# Designing a nanobody against a DUF2344 domain-containing protein

The target is a DUF2344 domain-containing protein from the Cyanobacteriota/Melainabacteria group.

Target sequence: MEQNYHVIKIKYSKGDEIKYISHLDLIRALERAIRRAGLPIAYSQGFNPRMLISYKTRALKVGETSDECEAEIKLLENIPLQEIKNIMNTVLPKGMEIAATDMLSC

Starting nanobody, numbered sequentially along the chain: QLQLVETGGGLVKPGGSLRLSCVVSGFSISDYEMAWVRQAPGKELEWVSDIIVSINWIYYADSVKGRFTISTDNAKNTLYLQMSSLKPEDTAVYYCARYSDDNVVIPDYWGQGTQVTVSS

The two are predicted to dock like this:
């Protein structure tokens, strides 16, 4: 039986305040914000579950900024797109921001 | 061998202050996300505060924002929680925890906890 996910595309930024962090730290900061936001994200199965997220843009170098980072997150519930953006921007660290959200599938 | 040891708990009256310490051995706290998590009697775990020193990122739960301060002394490998304006609702066992390098969901090491009781 297939799981039905709500796949949300998010566009986010790495700004000047955090430009010297590594790309691993950037994506972990995004994932921590998802946890802190309490979004109903789907997890992989097993002993070490991971959030089901597909990162769609290249790794940024230390010292590099971008406002075009993209990821696709799989949610278990239908959450209004503006609510996802608003709560994420409440919990993200200074220098990160969600610029846009879009529903890709139900 | 990894160890996290919390101290500084105790009985305090409402409005009072306490400072919790978590002395860490076996890894450097500056390399990890460190957290304070509490459990009140009969309640689920509540994440109180966490810190990532390397990117200067600190989070506080709304219930403690403005009253609690998380900090570190990296030379002593010690995590602190300064608690002020304490309320009876802050009564709980307080745990120091470390998140793993590659999983931001579940802490992989926990201390034994220290009891904080706020009562008249």
């Amino acid at each position: 039986m297939e799981q039905n996910y709500h796949v949300i595309k998010i566009k986010y930024s790495k700004g000047d305040e955090i430009k010297y962090i590594s790309h691993l730290d950037l994506i972990r900061a995004l994932e921590r914000a998802i946890r802190r936001a309490g979004l109903p994200i789907a997890y992989s199965q097993g002993f070490n579950p991971r959030m089901l997220i597909s990162y769609k843009t290249r790794a940024l170098k230390v010292g590099e900024t971008s406002d075009e980072c993209e990821a696709e997150i799989k949610l278990l519930e239908n959450i209004p797109l503006q609510e996802i953006k608003n709560i994420m921007n409440t919990v993200l660290p200074k220098g990160m921001e969600i610029a846009a959200t879009d529903m890709l599938s139900c | 061998q990894l160890q996290l040891v919390e101290t500084g708990g105790g009985l305090v009256k409402p409005g009072g202050s306490l400072r919790l310490s978590c002395v860490v051995s076996g890894f450097s706290i500056s390399d990890y996300e460190m957290a304070w998590v509490r459990q009140a009697p009969g309640k689920e775990l509540e994440w109180v505060s966490d810190i990532i020193v390397s990117i200067n990122w600190i989070y506080y739960a709304d219930s403690v924002k403005g009253r609690f301060t998380i900090s570190t002394d990296n030379a002593k490998n010690t995590l602190y929680l300064q608690m002020s304006s304490l309320k009876p609702e802050d009564t709980a066992v307080y745990y120091c925890a470390r998140y793993s390098d590659d999983n931001v969901v579940i802490p992989d090491y926990w201390g034994q906890g220290t009891q904080v009781t706020v009562s008249s």

Every structure and outcome here is a computed prediction, not a measurement.

## CDR2 and the CDR3 loop

The first mutant is S54G+I106Y. In the binder, Ser54 of CDR2 makes no lasting contact, while Ile106 of CDR3 rests on the target's Pro49. The pair yields a looser predicted binder, so the starting design remains the template. No reliable pose emerges. Tyrosine may be too bulky beside the proline, but the two mutations are not separated.

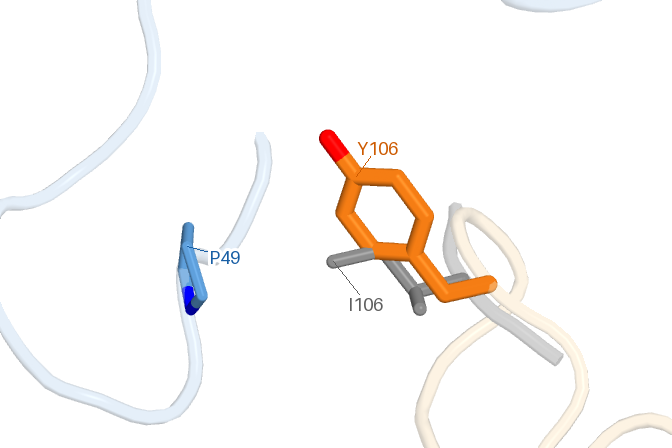
I106Y beside target Pro49, with the old side chain gray, the new one orange and target residues blue. In every panel, a dashed line is a polar contact in that particular model; only those that persist from model to model count as bonds in the text.

Y59F removes the hydroxyl from a CDR2 tyrosine lying against the target's Arg36. Next to the template, this mutant is predicted to bind about equally well, and it is not kept. The ring now meets target Arg32 and Pro93. Binder Asp50 and Asp101 gain salt bridges while Glu33 loses some, so the changes may cancel.

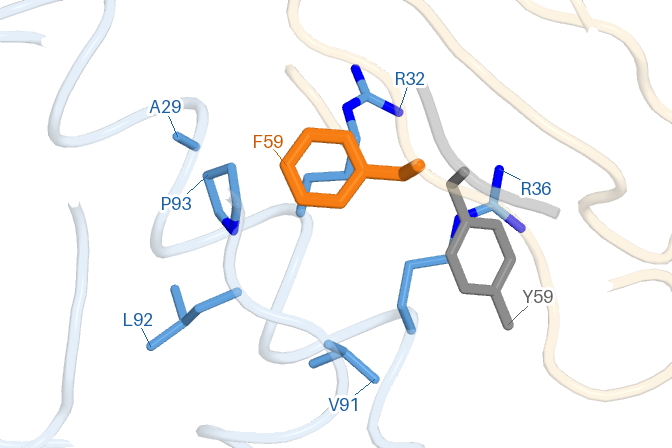
Y59F among target Arg32, Arg36 and Pro93.

I52E+V105E puts acids in place of Ile52, which touches target Arg32, and Val105, which touches target Tyr43 and Met51. Against the template, it loses on predicted binding. The complex is poorly defined, and one plausible cost is pressing a charge against the tyrosine and methionine.

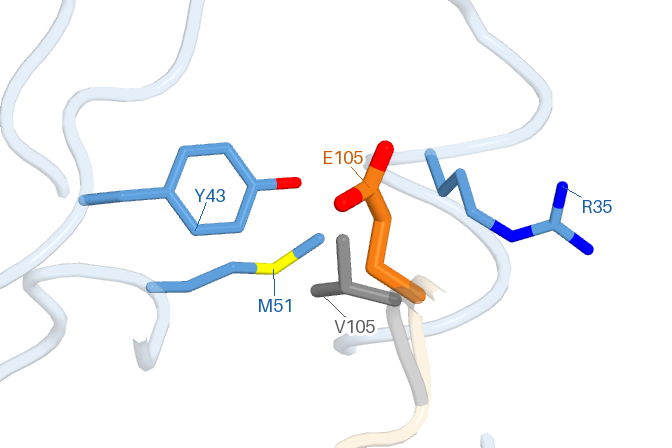
V105E near target Arg35, Tyr43 and Met51.

N103Q lengthens a CDR3 asparagine that hydrogen-bonds to the backbone of target Pro49 and leans on the adjacent Arg50. After this mutation, the nanobody is expected to bind more loosely. Its placement is uncertain, but the extra methylene could carry the amide past its backbone partner.

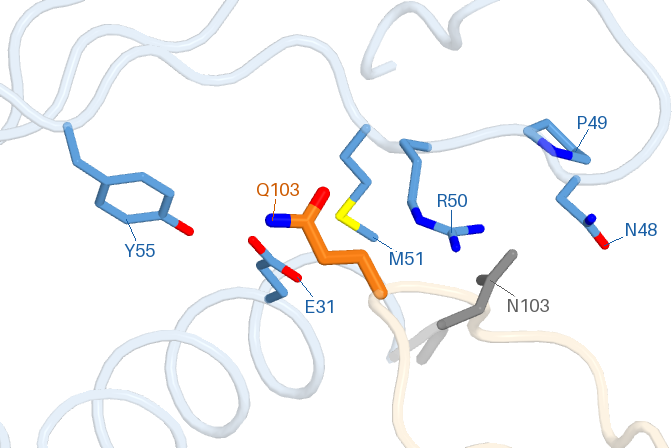
N103Q laid onto the template's pose, by target Asn48, Pro49 and Arg50.

Y59K+N103D replaces the ring on target Arg36 with lysine and the amide at target Pro49 with a carboxylate. Predicted binding goes down, with no trustworthy pose to inspect. Lysine may repel the arginine, and aspartate cannot donate a hydrogen bond to a backbone carbonyl, so either could be responsible.

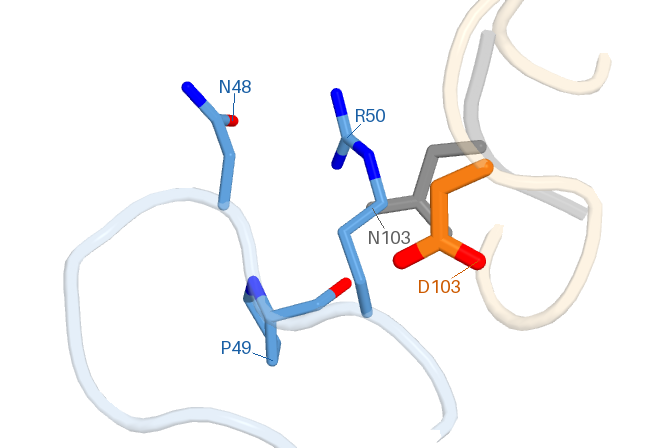
N103D laid onto the template's pose, by target Asn48, Pro49 and Arg50.

## Along the arginine-rich helix

D50E extends the CDR2 aspartate that forms salt bridges with Arg35 and Arg36 on a target helix. Applied to this binder, it yields weaker predicted binding and no settled pose. The charge is unchanged, which suggests that the carboxylate's reach matters.

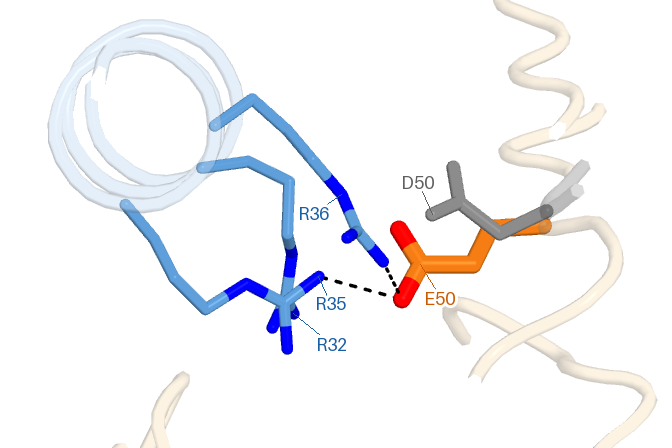
D50E facing target Arg32, Arg35 and Arg36.

Y99V+N103Q shrinks the CDR3 tyrosine lying on target Arg35 and again lengthens the asparagine at target Pro49. Compared with the template, the mutant is modelled to bind worse and cannot be placed reliably. N103Q is unfavorable alone, so this says little about the valine.

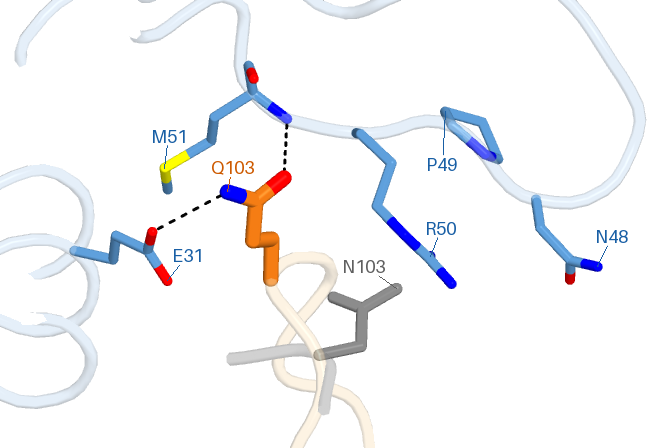
N103Q near target Asn48, Pro49, Arg50 and Met51.

I52D+I55L changes two CDR2 isoleucines, the first touching target Arg32 and the second lacking a regular partner. The pair wins on predicted binding by a wide margin and becomes the template. Asp52 forms a salt bridge with target Arg32, Leu55 reaches target Ile21 and Asp25, and the binder's Trp57 moves off the arginines and picks up that same isoleucine. Both charge pairing and new packing may contribute. The earlier glutamate at 52 offered the same charge, but it is longer and came with V105E.

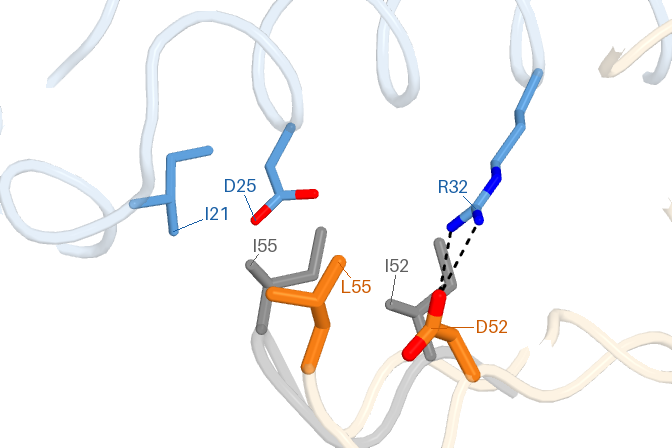
I52D+I55L with target Ile21, Asp25 and Arg32.

D52N+D101T neutralizes the new partner of target Arg32, along with a CDR3 aspartate that has a backbone hydrogen bond to target Arg28. Afterward, the nanobody is expected to bind less tightly. Thr101 keeps the backbone bond, but Asn52 only grazes target Asp25, and binder Glu33 loses its bridge to target Arg35. Lost charge pairing is the likeliest cause, though neither mutation is tested alone.

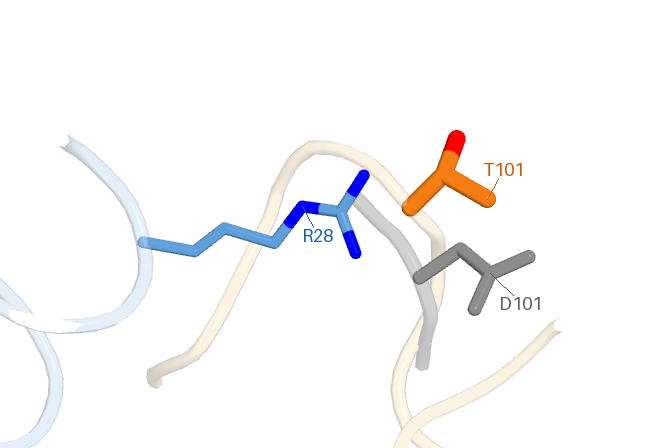
D101T beside target Arg28.

Y99D swaps the ring resting on target Arg35 for a short acid. Computed binding drops sharply, and no convincing complex forms. An acid near arginine sounds attractive, but this position seems to need a broad surface for the arginine to lie against.

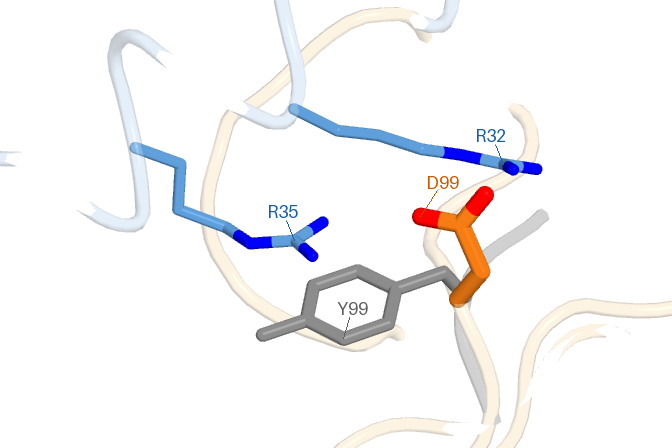
Y99D laid onto the template's pose, by target Arg32 and Arg35.

E33K+Y99D combines that mutation with a charge reversal at Glu33 in CDR1, which bridges target Arg32, Arg35 and Arg36. The result is a far looser predicted binder with no dependable pose. Lysine probably repels the arginines, although Y99D already causes a large loss by itself.

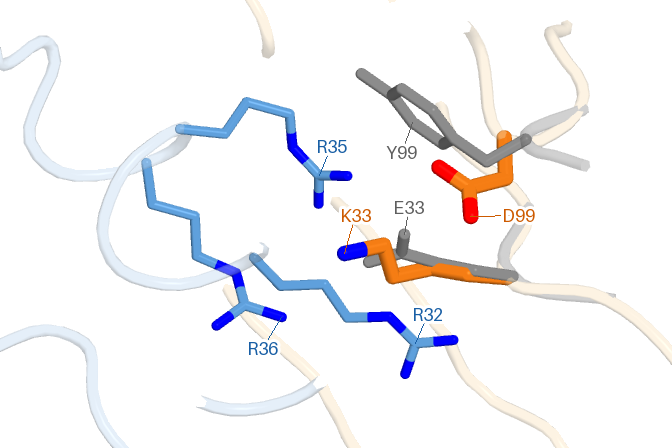
E33K+Y99D laid onto the template's pose, by target Arg32, Arg35 and Arg36.

## The helix and its edges

L55Y puts an aromatic ring where leucine touches target Ile21 and Asp25. Next to the template, this mutant is predicted to bind about as well, so leucine stays. Tyrosine keeps both contacts and adds a hydrogen bond to the aspartate, which may merely replace one made with water.

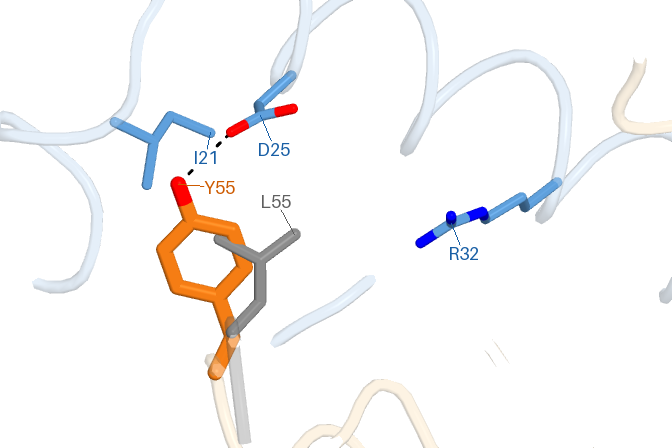
L55Y with target Ile21, Asp25 and Arg32.

S54G+V104P alters the noncontacting serine and a CDR3 valine that touches target Glu31 and Arg32, with a backbone hydrogen bond to target Arg35. It beats the template on predicted binding, and both mutations are carried forward. Pro104 keeps the backbone bond and lies against target Arg28 and Glu31. Nearby, binder Asp102 gains a hydrogen bond to target Asn48, and binder Val105 trades target Tyr43 for Glu31. Proline may hold the loop in a useful shape, though Gly54, still without a partner, could help indirectly.

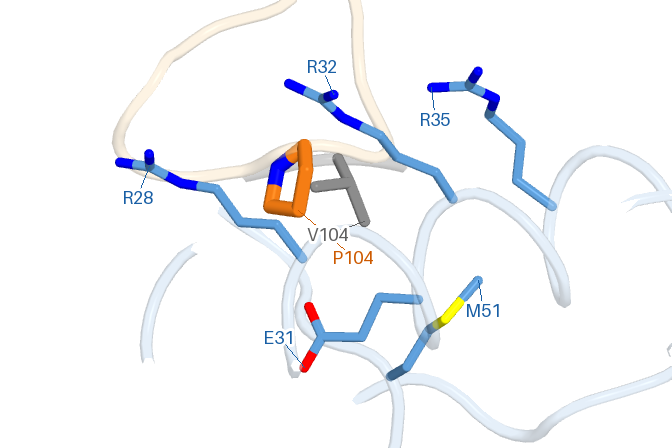
V104P among target Arg28, Glu31, Arg32 and Arg35.

E33I+L55I removes the acid bridging target Arg32, Arg35 and Arg36, and restores isoleucine where Leu55 touches target Asp25. After these mutations, the nanobody is expected to bind much more loosely. Ile33 only rests against target Arg32, and Ile55 shifts to target Ile21. Binder Asp52 loses its salt bridge and approaches the like-charged target Asp25, while binder Asp50 exchanges target Arg36 for Arg32. Glu33 may organize this whole network, although L55I could share the blame.

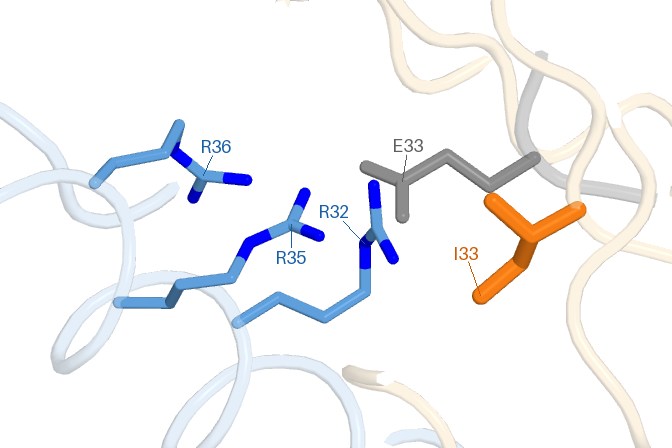
E33I facing target Arg32, Arg35 and Arg36.

## The patch around target Pro93

Y59F returns, on a template whose Tyr59 now touches target Val91 and Leu92 as well as Arg36. Predicted binding goes up markedly, and this mutant becomes the template. Phe59 keeps those contacts and adds target Pro93. The same mutation was neutral earlier. Plausibly, the intervening changes seat the ring in a more hydrophobic spot, where the hydroxyl is a burden.

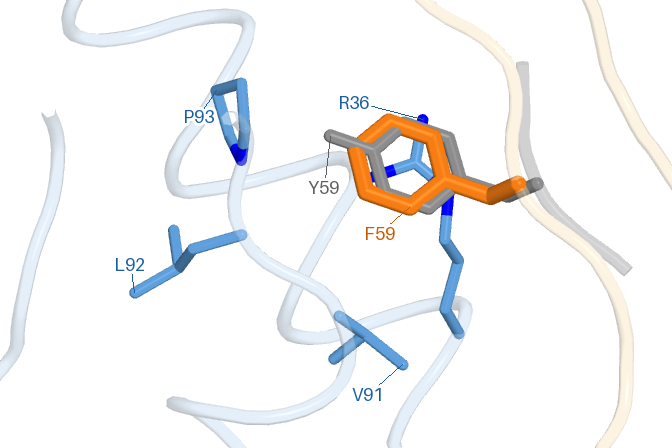
Y59F with target Arg36, Val91, Leu92 and Pro93.

L55D+F59L places an acid at the contact with target Asp25 and replaces the ring on the target's Pro93 patch with leucine. This yields a much weaker predicted binder, whose position is unresolved. Repulsion between the aspartates and poorer coverage of the patch are both reasonable explanations.

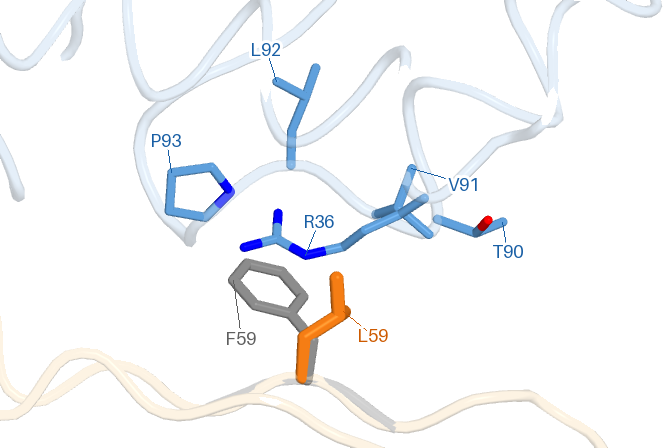
F59L laid onto the template's pose, by target Arg36, Val91, Leu92 and Pro93.

F59E+D102L replaces that same ring with an acid and removes the CDR3 aspartate that hydrogen-bonds to target Asn48 and pairs with target Arg50. Next to the template, the mutant is modelled to bind far worse. Without a credible pose, one can only infer the costs: a charge on a nonpolar patch, a lost salt bridge, or both.

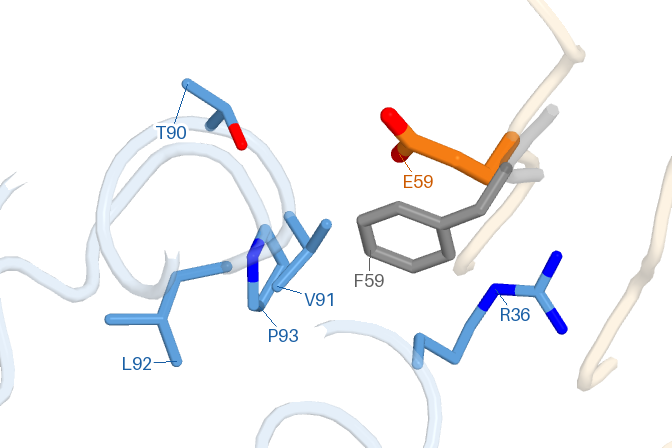
F59E near target Arg36, Val91, Leu92 and Pro93.

## The whole interface

The best design carries I52D+S54G+I55L+Y59F+V104P. It has a confidently modelled interface and is predicted to bind far better than the starting nanobody.

Final sequence: QLQLVETGGGLVKPGGSLRLSCVVSGFSISDYEMAWVRQAPGKELEWVSDIDVGLNWIFYADSVKGRFTISTDNAKNTLYLQMSSLKPEDTAVYYCARYSDDNPVIPDYWGQGTQVTVSS

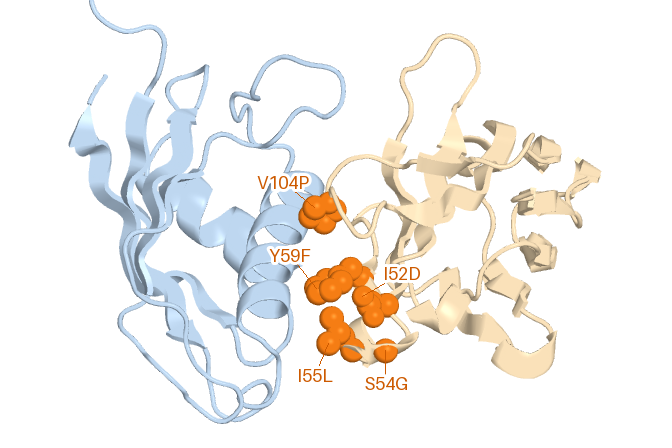
The final complex, with the target pale blue, the binder pale orange and side chains that differ from the start as orange spheres.

The predictions favor a cluster of acids facing the target's Arg32, Arg35 and Arg36: glutamate at binder position 33 and aspartates at 50 and 52. Around them, they favor aromatic surfaces. Tyr99 supports target Arg35, Phe59 covers the target's Val91 to Pro93 patch, and Trp57, never varied, touches target Ile21, Ala29 and Pro93. Leucine or tyrosine suits binder position 55.

In CDR3, the favored arrangement keeps Asp102 and Asn103 bonded to the target's Asn48 to Arg50 loop. Pro104, which arrived together with Gly54, sits against the helix, followed by the aliphatic Val105 and Ile106.

The predictions argue against lengthening binder Asp50 or Asn103, or replacing Tyr99 with an acid. With less certainty, since the mutations came in pairs, they also discourage removing the acids at 33, 52 and 102, or adding charge at 55, 59 and 105. Even on this arginine-rich face, negative charge appears to help only where it meets an arginine at a suitable distance and leaves the aromatic contacts intact.